The binder covers a surface of flowering-plant profilin formed by the C-terminal helix and the strands and loops beside it. Along this helix, an exposed nonpolar patch leads into a cluster of charged side chains.

Target sequence: MSWQTYVDEHLLCDIDGQRLTAAAILGHDGAVWAQSDAFPQVKPEEISAIMNDFSEPGSLAPTGLPRRYKIHGYPSFSFKPSPGLTHITGPGGVTIKKTNLSIIIGIYDEPMTPGQCNMVVERLGDYLVEQGF

The binder is a 74-residue miniprotein that lays four strands and their connecting loops against this surface.

Starting binder sequence: MGNKLRNVRTYEDNMMLFYEAQFEDGKASIVFMYKKRLKKLFIDIFTEEEEFYLSEEDIDVVIDVLKDIREKVR

Co-folded model of the target and the binder:
């Protein structure tokens, strides 16, 4: 299965009539392994900030993050992103999951819920970790 | 069992059990994700308020979710 197939079929899939608005799989250095057409450009410094938050949780908190507990082992978080990460204007958000070699990013808008976004992203992330990625 | 899990979104496959309970007119939710390979239950709380809380009747919803998870992982 190609990286683009993971994005197109496993991240952008239908979940109870809802779907992510954008999704991508990146390397830890920010290299794009695959992305959806609508996925916003992410600058290298933004990738570094994300990777740093996995190491020092809370460094992105000034961006208005919703309250959440971090998942041990393979961390993920969701938040209302800063202007430099996405162009989300409503109550939508983003889930970012780190795997051994990659970062999976799912972006959603209402009426999709943060829980549904987490489920889709975590499902693929856990599979990739199982496969060694 | 009746509709003890009403208003709870669920998903299940060979890798996970997922439950999402929304509370207080959608202003808060709690998500339970049991990862079958890890045999671990992960819990995320989403709220727009300064604090998260469960009403008395919401406690029963959480209990029902946990019981359903317990039965499926026996």
């Amino acid at each position: 299965m190609s990286w683009q197939t993971y994005v197109d079929e496993h991240l952008l899939c239908d979940i109870d009539g809802q779907r992510l608005t954008a999704a991508a799989i990146l390397g830890h250095d920010g290299a794009v392994w695959a992305q959806s057409d609508a996925f916003p450009q992410v600058k290298p410094e933004e990738i570094s900030a994300i990777m740093n938050d996995f190491s020092e949780p809370g460094s992105l908190a000034p961006t208005g993050l919703p309250r959440r507990y971090k998942i041990h082992g393979y961390p993920s978080f969701s938040f209302k992103p800063s202007p430099g990460l996405t162009h989300i204007t409503g109550p939508g958000g983003v889930t970012i999951k780190k795997t051994n070699l990659s970062i999976i990013i799912g972006i959603y808008d209402e009426p999709m819920t943060p829980g549904q976004c987490n489920m889709v992203v975590e499902r693929l992330g856990d599979y990739l970790v199982e496969q060694g990625f | 069992m009746g509709n003890k899990l009403r208003n709870v979104r669920t998903y299940e496959d060979n890798m996970m059990l997922f439950y999402e309970a929304q509370f207080e007119d959608g202003k808060a939710s709690i998500v339970f994700m049991y990862k079958k390979r890890l045999k671990k239950l992960f819990i995320d709380i989403f709220t727009e308020e300064e604090e998260f809380y469960l009403s008395e009747e919401d406690i029963d919803v959480v209990i029902d979710v946990l019981k359903d998870i317990r039965e499926k992982v026996r």

All structures and effects described here are predictions from a structural model, plausible but never checked by experiment. Every replacement is in the binder, and each variant is compared with the parent sequence, meaning the best design up to that point.

## Variant 1: p.Ala28Gly/p.Phe42Gln

Ala28, on strand 3, has no lasting contact with profilin, while Phe42, on strand 4, rests against target Ile71. Honestly, the double mutant looks like an improvement in the model.

Gly28 makes no contact either, but Gln42 trades the nonpolar contact for a hydrogen bond to target Glu122. Among other shifts, salt bridges form from binder Arg9 to target Asp16 and from binder Asp13 to target Arg123. An amide may suit this acidic spot better than a ring, though neither replacement can be credited alone. Both enter the parent sequence.

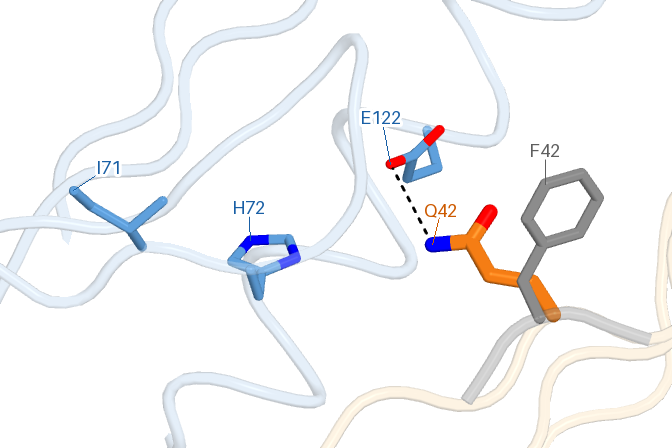
The p.Phe42Gln replacement, with the old side chain in gray, the new one in orange, and target Ile71, His72 and Glu122 in blue. The close-ups each come from a single predicted structure, whose polar contacts are dashed; the text follows the consensus of the predictions, so the two can differ.

## Variant 2: p.Glu20Pro

Glu20, on strand 2, lies against target Thr113 and hydrogen-bonds to it. As a result of p.Glu20Pro, predicted affinity decreases.

Pro20 keeps neither contact, and binder Arg9 stops packing against target Gln116. The missing hydrogen bond probably matters, and proline, which lacks a backbone NH, may also disturb the sheet. Glu20 stays.

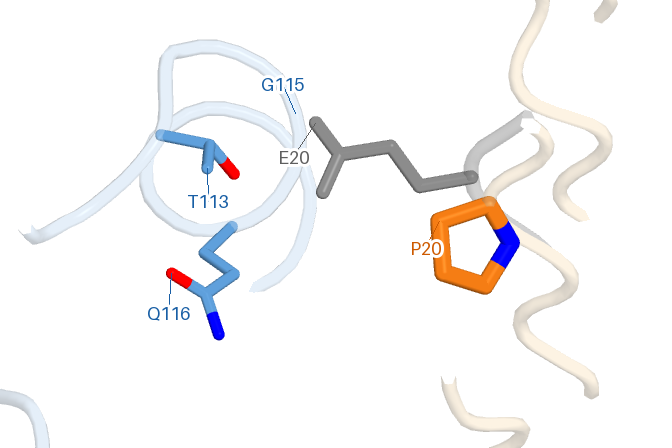
The p.Glu20Pro replacement beside target Thr113, Gly115 and Gln116.

## Variant 3: p.Met1Gly

Met1, at the binder's N-terminus, does not engage profilin. The predicted outcome for p.Met1Gly is no change in affinity.

Gly1 is equally uninvolved, which likely explains the result. The parent sequence is kept.

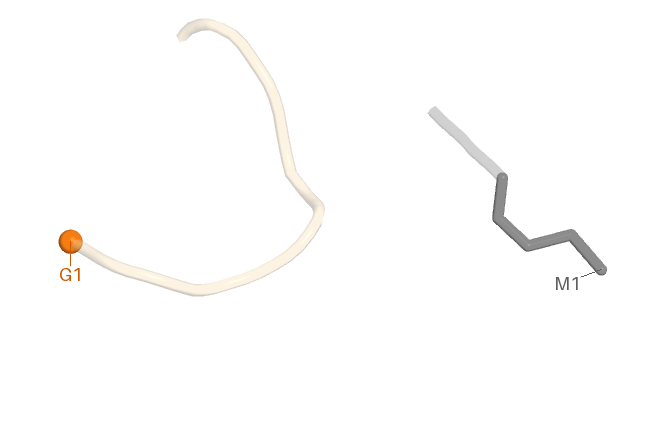
The p.Met1Gly site, with the old binder laid onto the new pose and no target residue near enough to draw.

## Variant 4: p.Asp44Leu

Asp44, on strand 4, only grazes target Asn118. With p.Asp44Leu, the design is likely a poorer binder than the parent sequence, as modelled.

Leu44 makes the same marginal contact, and binder Met33 slips off target Asn118. The contacts explain little here, though leucine may be left exposed with nothing to bury against. Asp44 stays.

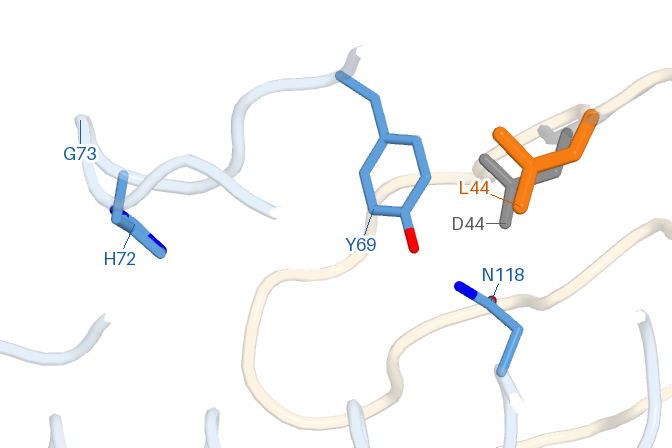
The p.Asp44Leu replacement among target Tyr69, His72, Gly73 and Asn118.

## Variant 5: p.Met33Gln

Met33, on strand 3, presses against Asn118 and Met119 of the target helix. In the model, p.Met33Gln renders the binder less sticky toward the target.

Gln33 merely brushes target Met119 and Glu122, and binder Lys35 loses its packing on target Asp126. Glutamine is about as long as methionine, so polarity is the likely problem: burying an amide is costly unless hydrogen bonds repay the lost water. Met33 is retained.

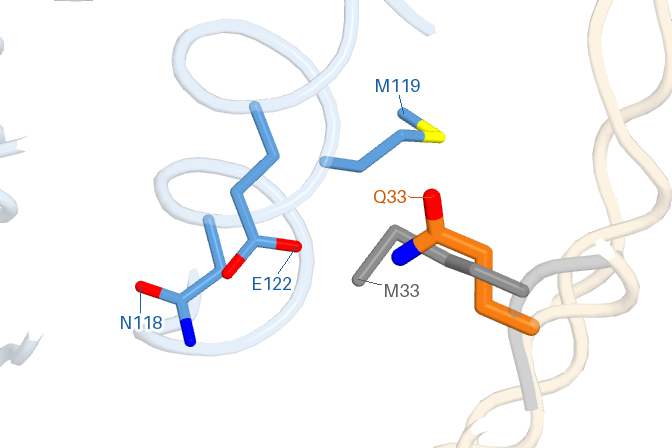
The p.Met33Gln replacement facing target Asn118, Met119 and Glu122.

## Variant 6: p.Leu38Val

Leu38, in the loop after strand 3, has no persistent target contact in this parent sequence. Here's the takeaway for p.Leu38Val: predicted binding deteriorates.

Val38 has none either, and binder Arg9 loses its packing on target Gln116. Local contacts do not account for the result, but a shorter, beta-branched side chain could alter the loop's shape. Leu38 stays.

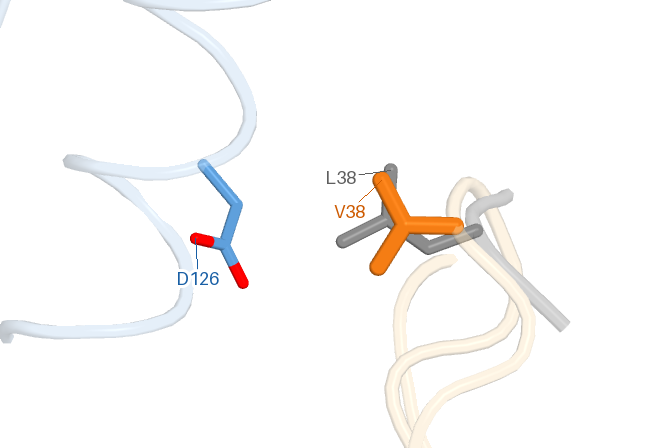
The p.Leu38Val replacement near target Asp126.

## Variant 7: p.Arg37Asn

Arg37, in the same loop, forms a salt bridge with target Glu130. Honestly, the p.Arg37Asn mutant looks like a step backward in the prediction.

Asn37 still touches that glutamate and hydrogen-bonds to it, but carries no charge. This acidic end of the helix seems to favor a positive partner over a neutral one. Arg37 is kept.

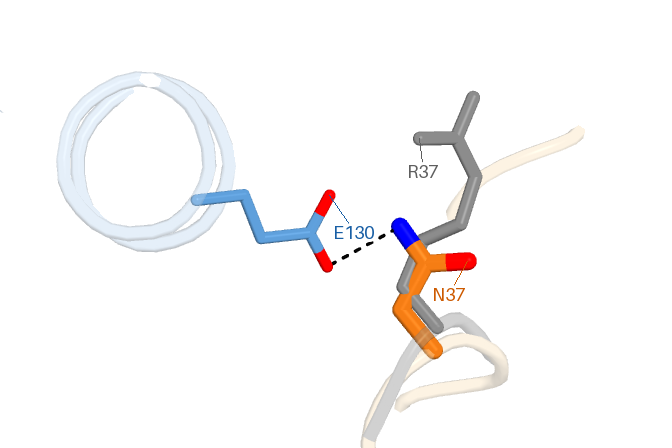
The p.Arg37Asn replacement beside target Glu130.

## Variant 8: p.Lys35Arg

Lys35, on strand 3, forms salt bridges with target Glu122 and Asp126 and leans on the latter, close to the like charge of target Lys97. As a result of p.Lys35Arg, computed affinity increases.

Arg35 keeps both bridges, remains near target Lys97, and now packs against target Ile71 and Glu122. Binder Met16, Val31 and Arg37 gain packing on target Glu122, Gly115 and Glu130, respectively, while binder Met33 leaves target Asn118. Arginine's broad, flat guanidinium group probably spans the two carboxylates while offering more surface for packing. Arg35 joins the parent sequence.

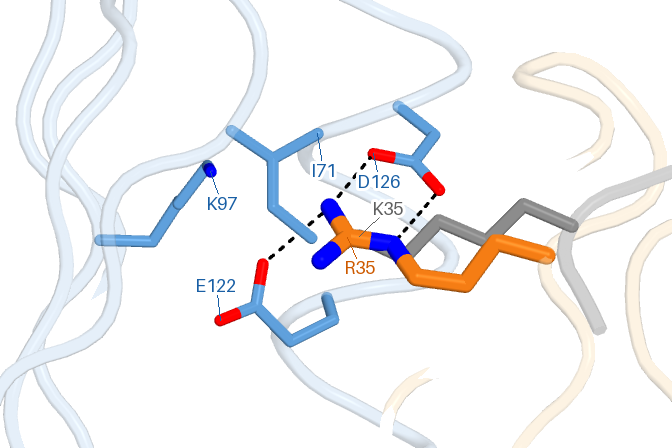
The p.Lys35Arg replacement among target Ile71, Lys97, Glu122 and Asp126.

## Variant 9: p.Asn14Asp

Asn14, in the loop between strands 1 and 2, has no stable partner on profilin. The predicted outcome for p.Asn14Asp is unchanged affinity.

Asp14 finds no partner either, so its charge apparently has little to act on. It is not carried forward.

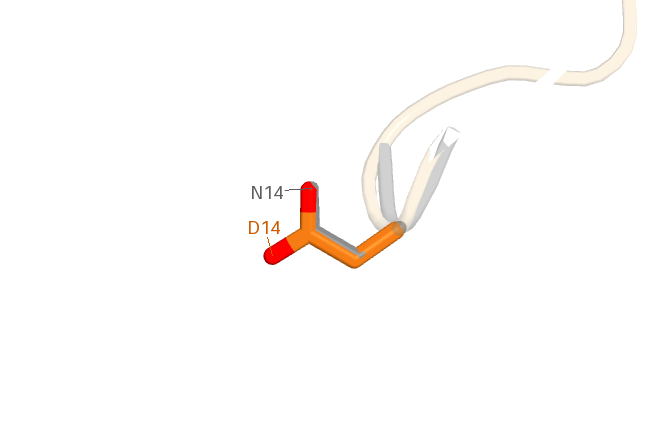
The p.Asn14Asp site, with no target residue close enough to draw.

## Variant 10: p.Glu56Pro

Glu56 lies in the binder's helix, off the interface. With p.Glu56Pro, the design is expected to bind on par with the parent sequence.

Pro56 also stays clear of profilin. Proline often disrupts helices, but may be tolerated here because it falls near the helix's start. The parent sequence stands.

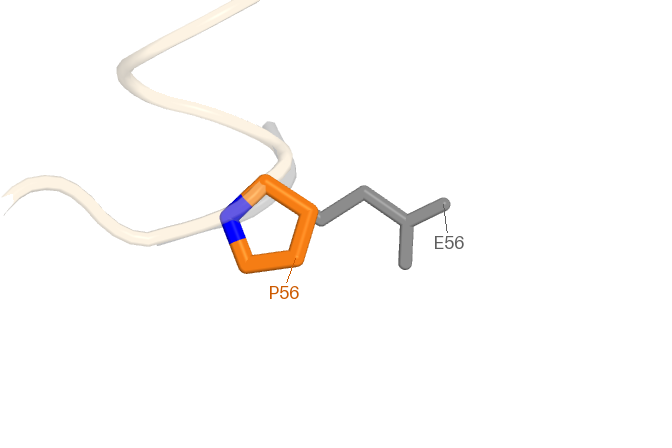
The p.Glu56Pro site, with no target residue within drawing range.

## Variant 11: p.Met33Leu

Binder Met33 now sits against target Met119 and Glu122. In the model, p.Met33Leu leaves the binder no more or less sticky toward the target.

Leu33 preserves both contacts, although binder Arg9 loses its salt bridge to target Asp16. Set beside the glutamine result, this suggests that the position needs nonpolar bulk more than methionine itself. Met33 stays.

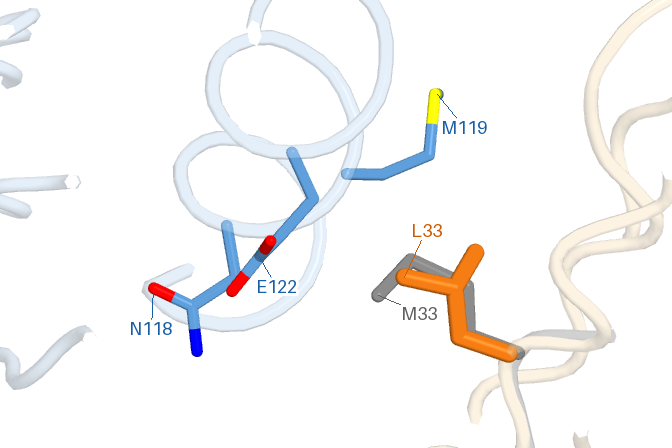
The p.Met33Leu replacement facing target Asn118, Met119 and Glu122.

## Variant 12: p.Met1Gly/p.Glu56Pro

Neither terminal Met1 nor helical Glu56 holds on to profilin. Here's the takeaway for the pair: modelled binding holds steady.

The new residues make no contacts, and binder Met16 loses its packing on target Met119 without evident cost. Two individually neutral replacements remain neutral together, and neither is adopted.

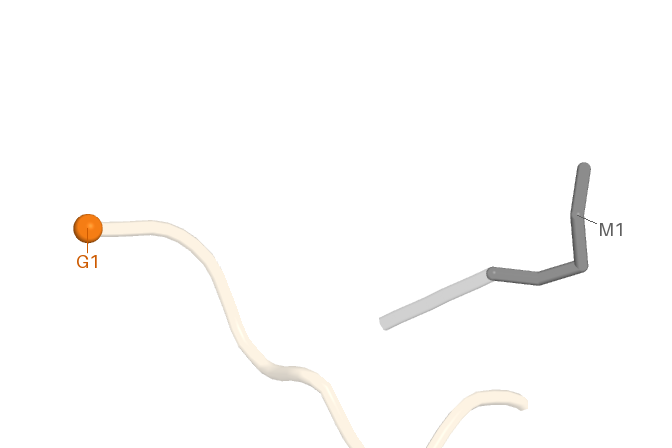
The p.Met1Gly site, with the old binder overlaid on the new pose and no target residue close enough to show.

## Variant 13: p.Glu50Pro

Glu50, in the loop after strand 4, makes no consistent target contact in the parent sequence. Honestly, the p.Glu50Pro mutant looks like a wash in the model.

Pro50 makes none either, and the loop seems to accommodate its stiffer backbone. Glu50 remains.

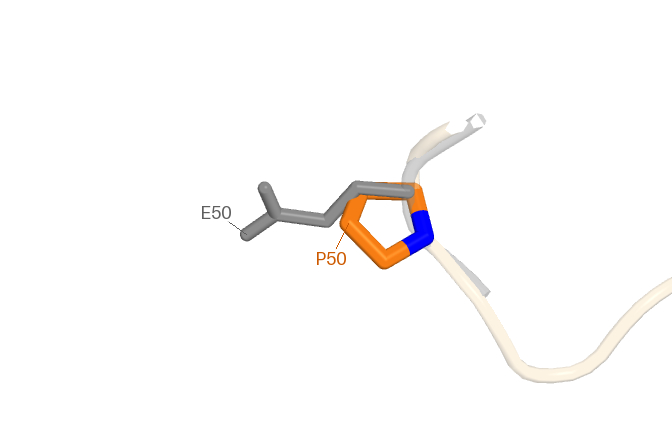
The p.Glu50Pro site, with no target residue near enough to appear.

## Variant 14: p.Arg9Gln

Arg9, on strand 1, forms a salt bridge with target Asp16, and both touches and hydrogen-bonds to target Gln116. The predicted outcome for p.Arg9Gln is no change in affinity.

Gln9 gives up all of these contacts. They may be worth little because water competes well for polar groups at an interface's rim. The parent sequence keeps Arg9.

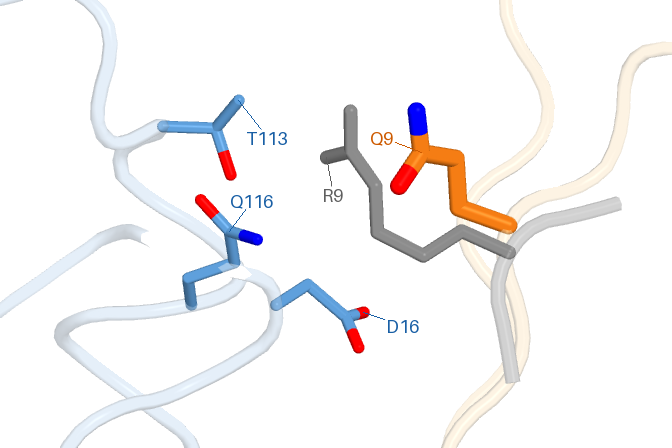
The p.Arg9Gln replacement with target Asp16, Thr113 and Gln116.

## Variant 15: p.Val31Leu/p.Phe46Leu

Val31, on strand 3, rests on target Gly115, while Phe46, on strand 4, covers target Arg67, Pro114 and Gly115. With both replacements, the design is predicted to be a far poorer binder than the parent sequence.

Leu31 touches target Gly115 and Asn118. Leu46 keeps target Pro114 and gains Tyr69, but loses Arg67 and Gly115. Glycine lets the sheet approach closely, so a larger residue at binder position 31 may crowd it, while leucine at 46 may fit less well than a flat ring. The two effects cannot be separated, and both replacements are dropped.

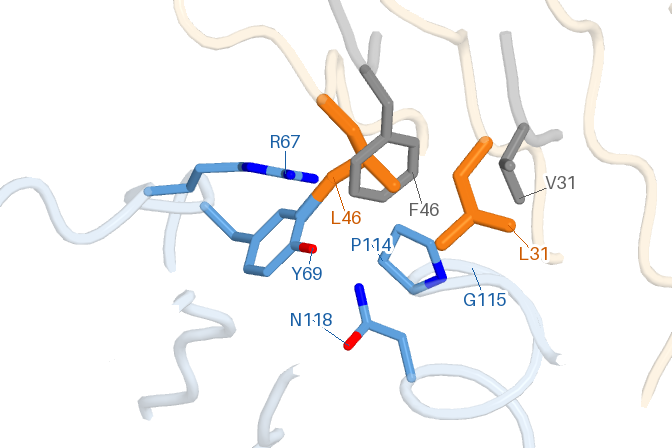
The p.Val31Leu/p.Phe46Leu replacements with target Arg67, Tyr69, Pro114, Gly115 and Asn118.

## Variant 16: p.Met16Tyr

Met16, on strand 2, nestles among target Met119, Glu122 and Arg123. In the model, p.Met16Tyr renders the binder much less sticky toward the target.

The prediction gives no reliable placement for this variant, so its contacts cannot be read. A rigid, bulky ring plausibly fails to fit where flexible methionine does. Met16 stays.

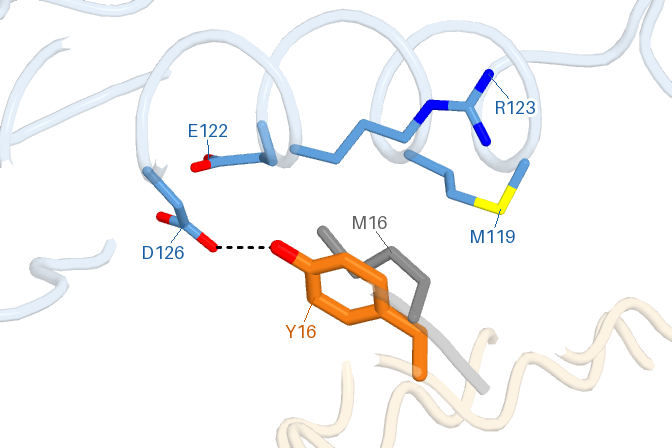
The p.Met16Tyr replacement with target Met119, Glu122, Arg123 and Asp126.

## Variant 17: p.Glu20Arg

Binder Glu20 still touches and hydrogen-bonds to target Thr113. Here's the takeaway for p.Glu20Arg: binding is predicted to deteriorate.

Arg20 touches the threonine without the hydrogen bond, and binder Arg9 and Val31 lose packing on target Gln116 and Gly115, respectively. As with proline, losing the hydrogen-bond acceptor is a likely cause. A positive charge may also be unwelcome at the start of the target helix, where backbone NH groups are exposed. Glu20 is retained.

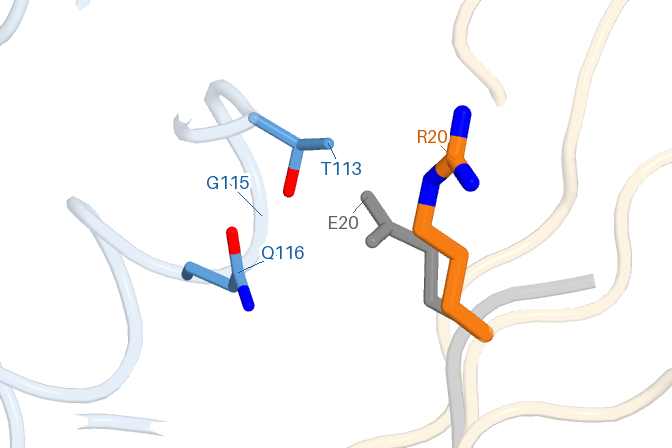
The p.Glu20Arg replacement beside target Thr113, Gly115 and Gln116.

## Variant 18: p.Leu38Thr

In the current parent sequence, loop residue Leu38 lies against target Ile71, His72 and Asp126. Honestly, the p.Leu38Thr mutant looks like a large step backward in the prediction.

Thr38 loses all of those contacts, and binder Tyr11, Met16 and Val31 each lose some packing, although binder Arg37 gains a salt bridge to target Asp126. Threonine, like valine, is short and beta-branched, so both may lack the reach or loop shape that leucine provides. Its polarity may add to the cost. Leu38 stays.

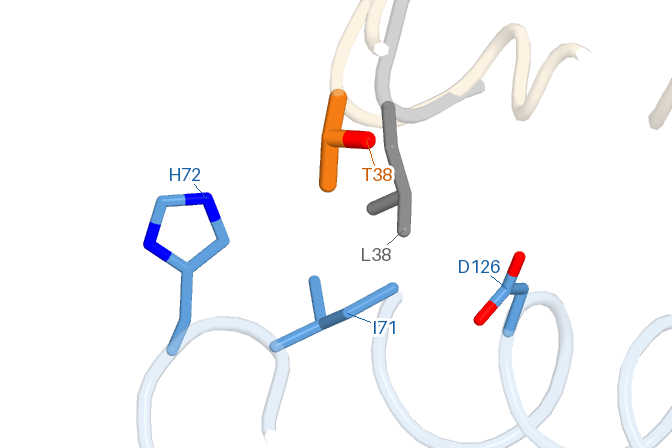
The p.Leu38Thr replacement near target Ile71, His72 and Asp126.

## What this surface asks of a binder

The best design overall is variant 8, which carries p.Ala28Gly/p.Lys35Arg/p.Phe42Gln and is predicted to bind far better than the starting design.

Final binder sequence: MGNKLRNVRTYEDNMMLFYEAQFEDGKGSIVFMYRKRLKKLQIDIFTEEEEFYLSEEDIDVVIDVLKDIREKVR

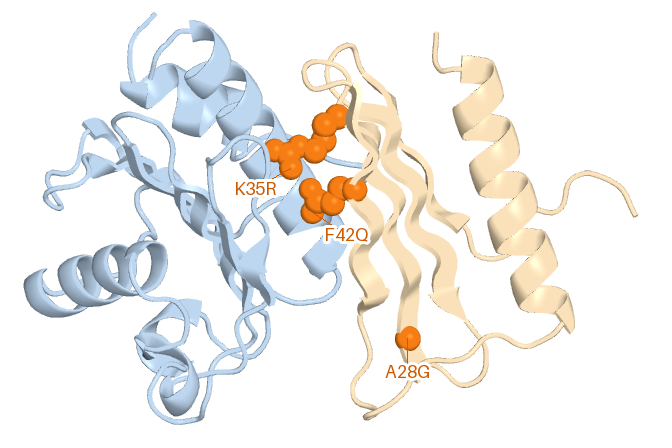
The whole final complex, with profilin in pale blue, the binder in pale orange, and the side chains that differ from the start as orange spheres.

The predictions favor closely fitted nonpolar side chains over the target helix from Pro114 to Met119. In the binder, that means flexible methionine at 16, methionine or leucine at 33, and Val31 together with Phe46. Binder Tyr11, Met15 and Phe18 also cover the helix, though no variant tests them. Beside the helix, target Ile71 and His72 are best met by leucine at binder position 38.

Along the target's acidic stretch of Glu122, Asp126 and Glu130, the predictions favor arginine at binder positions 35 and 37. Binder Gln42 is favored too, but is tested only alongside Gly28. At the other end of the helix, target Thr113 appears to want a hydrogen-bond acceptor such as binder Glu20.

The binder changes to avoid, according to the model, are a bulky ring at 16, proline or arginine at 20, a polar amide at 33, loss of charge at 37, short beta-branched residues at 38, leucine at 44, and paired leucines at 31 and 46. The replacements tried at binder positions 1, 9, 14, 50 and 56 make little predicted difference.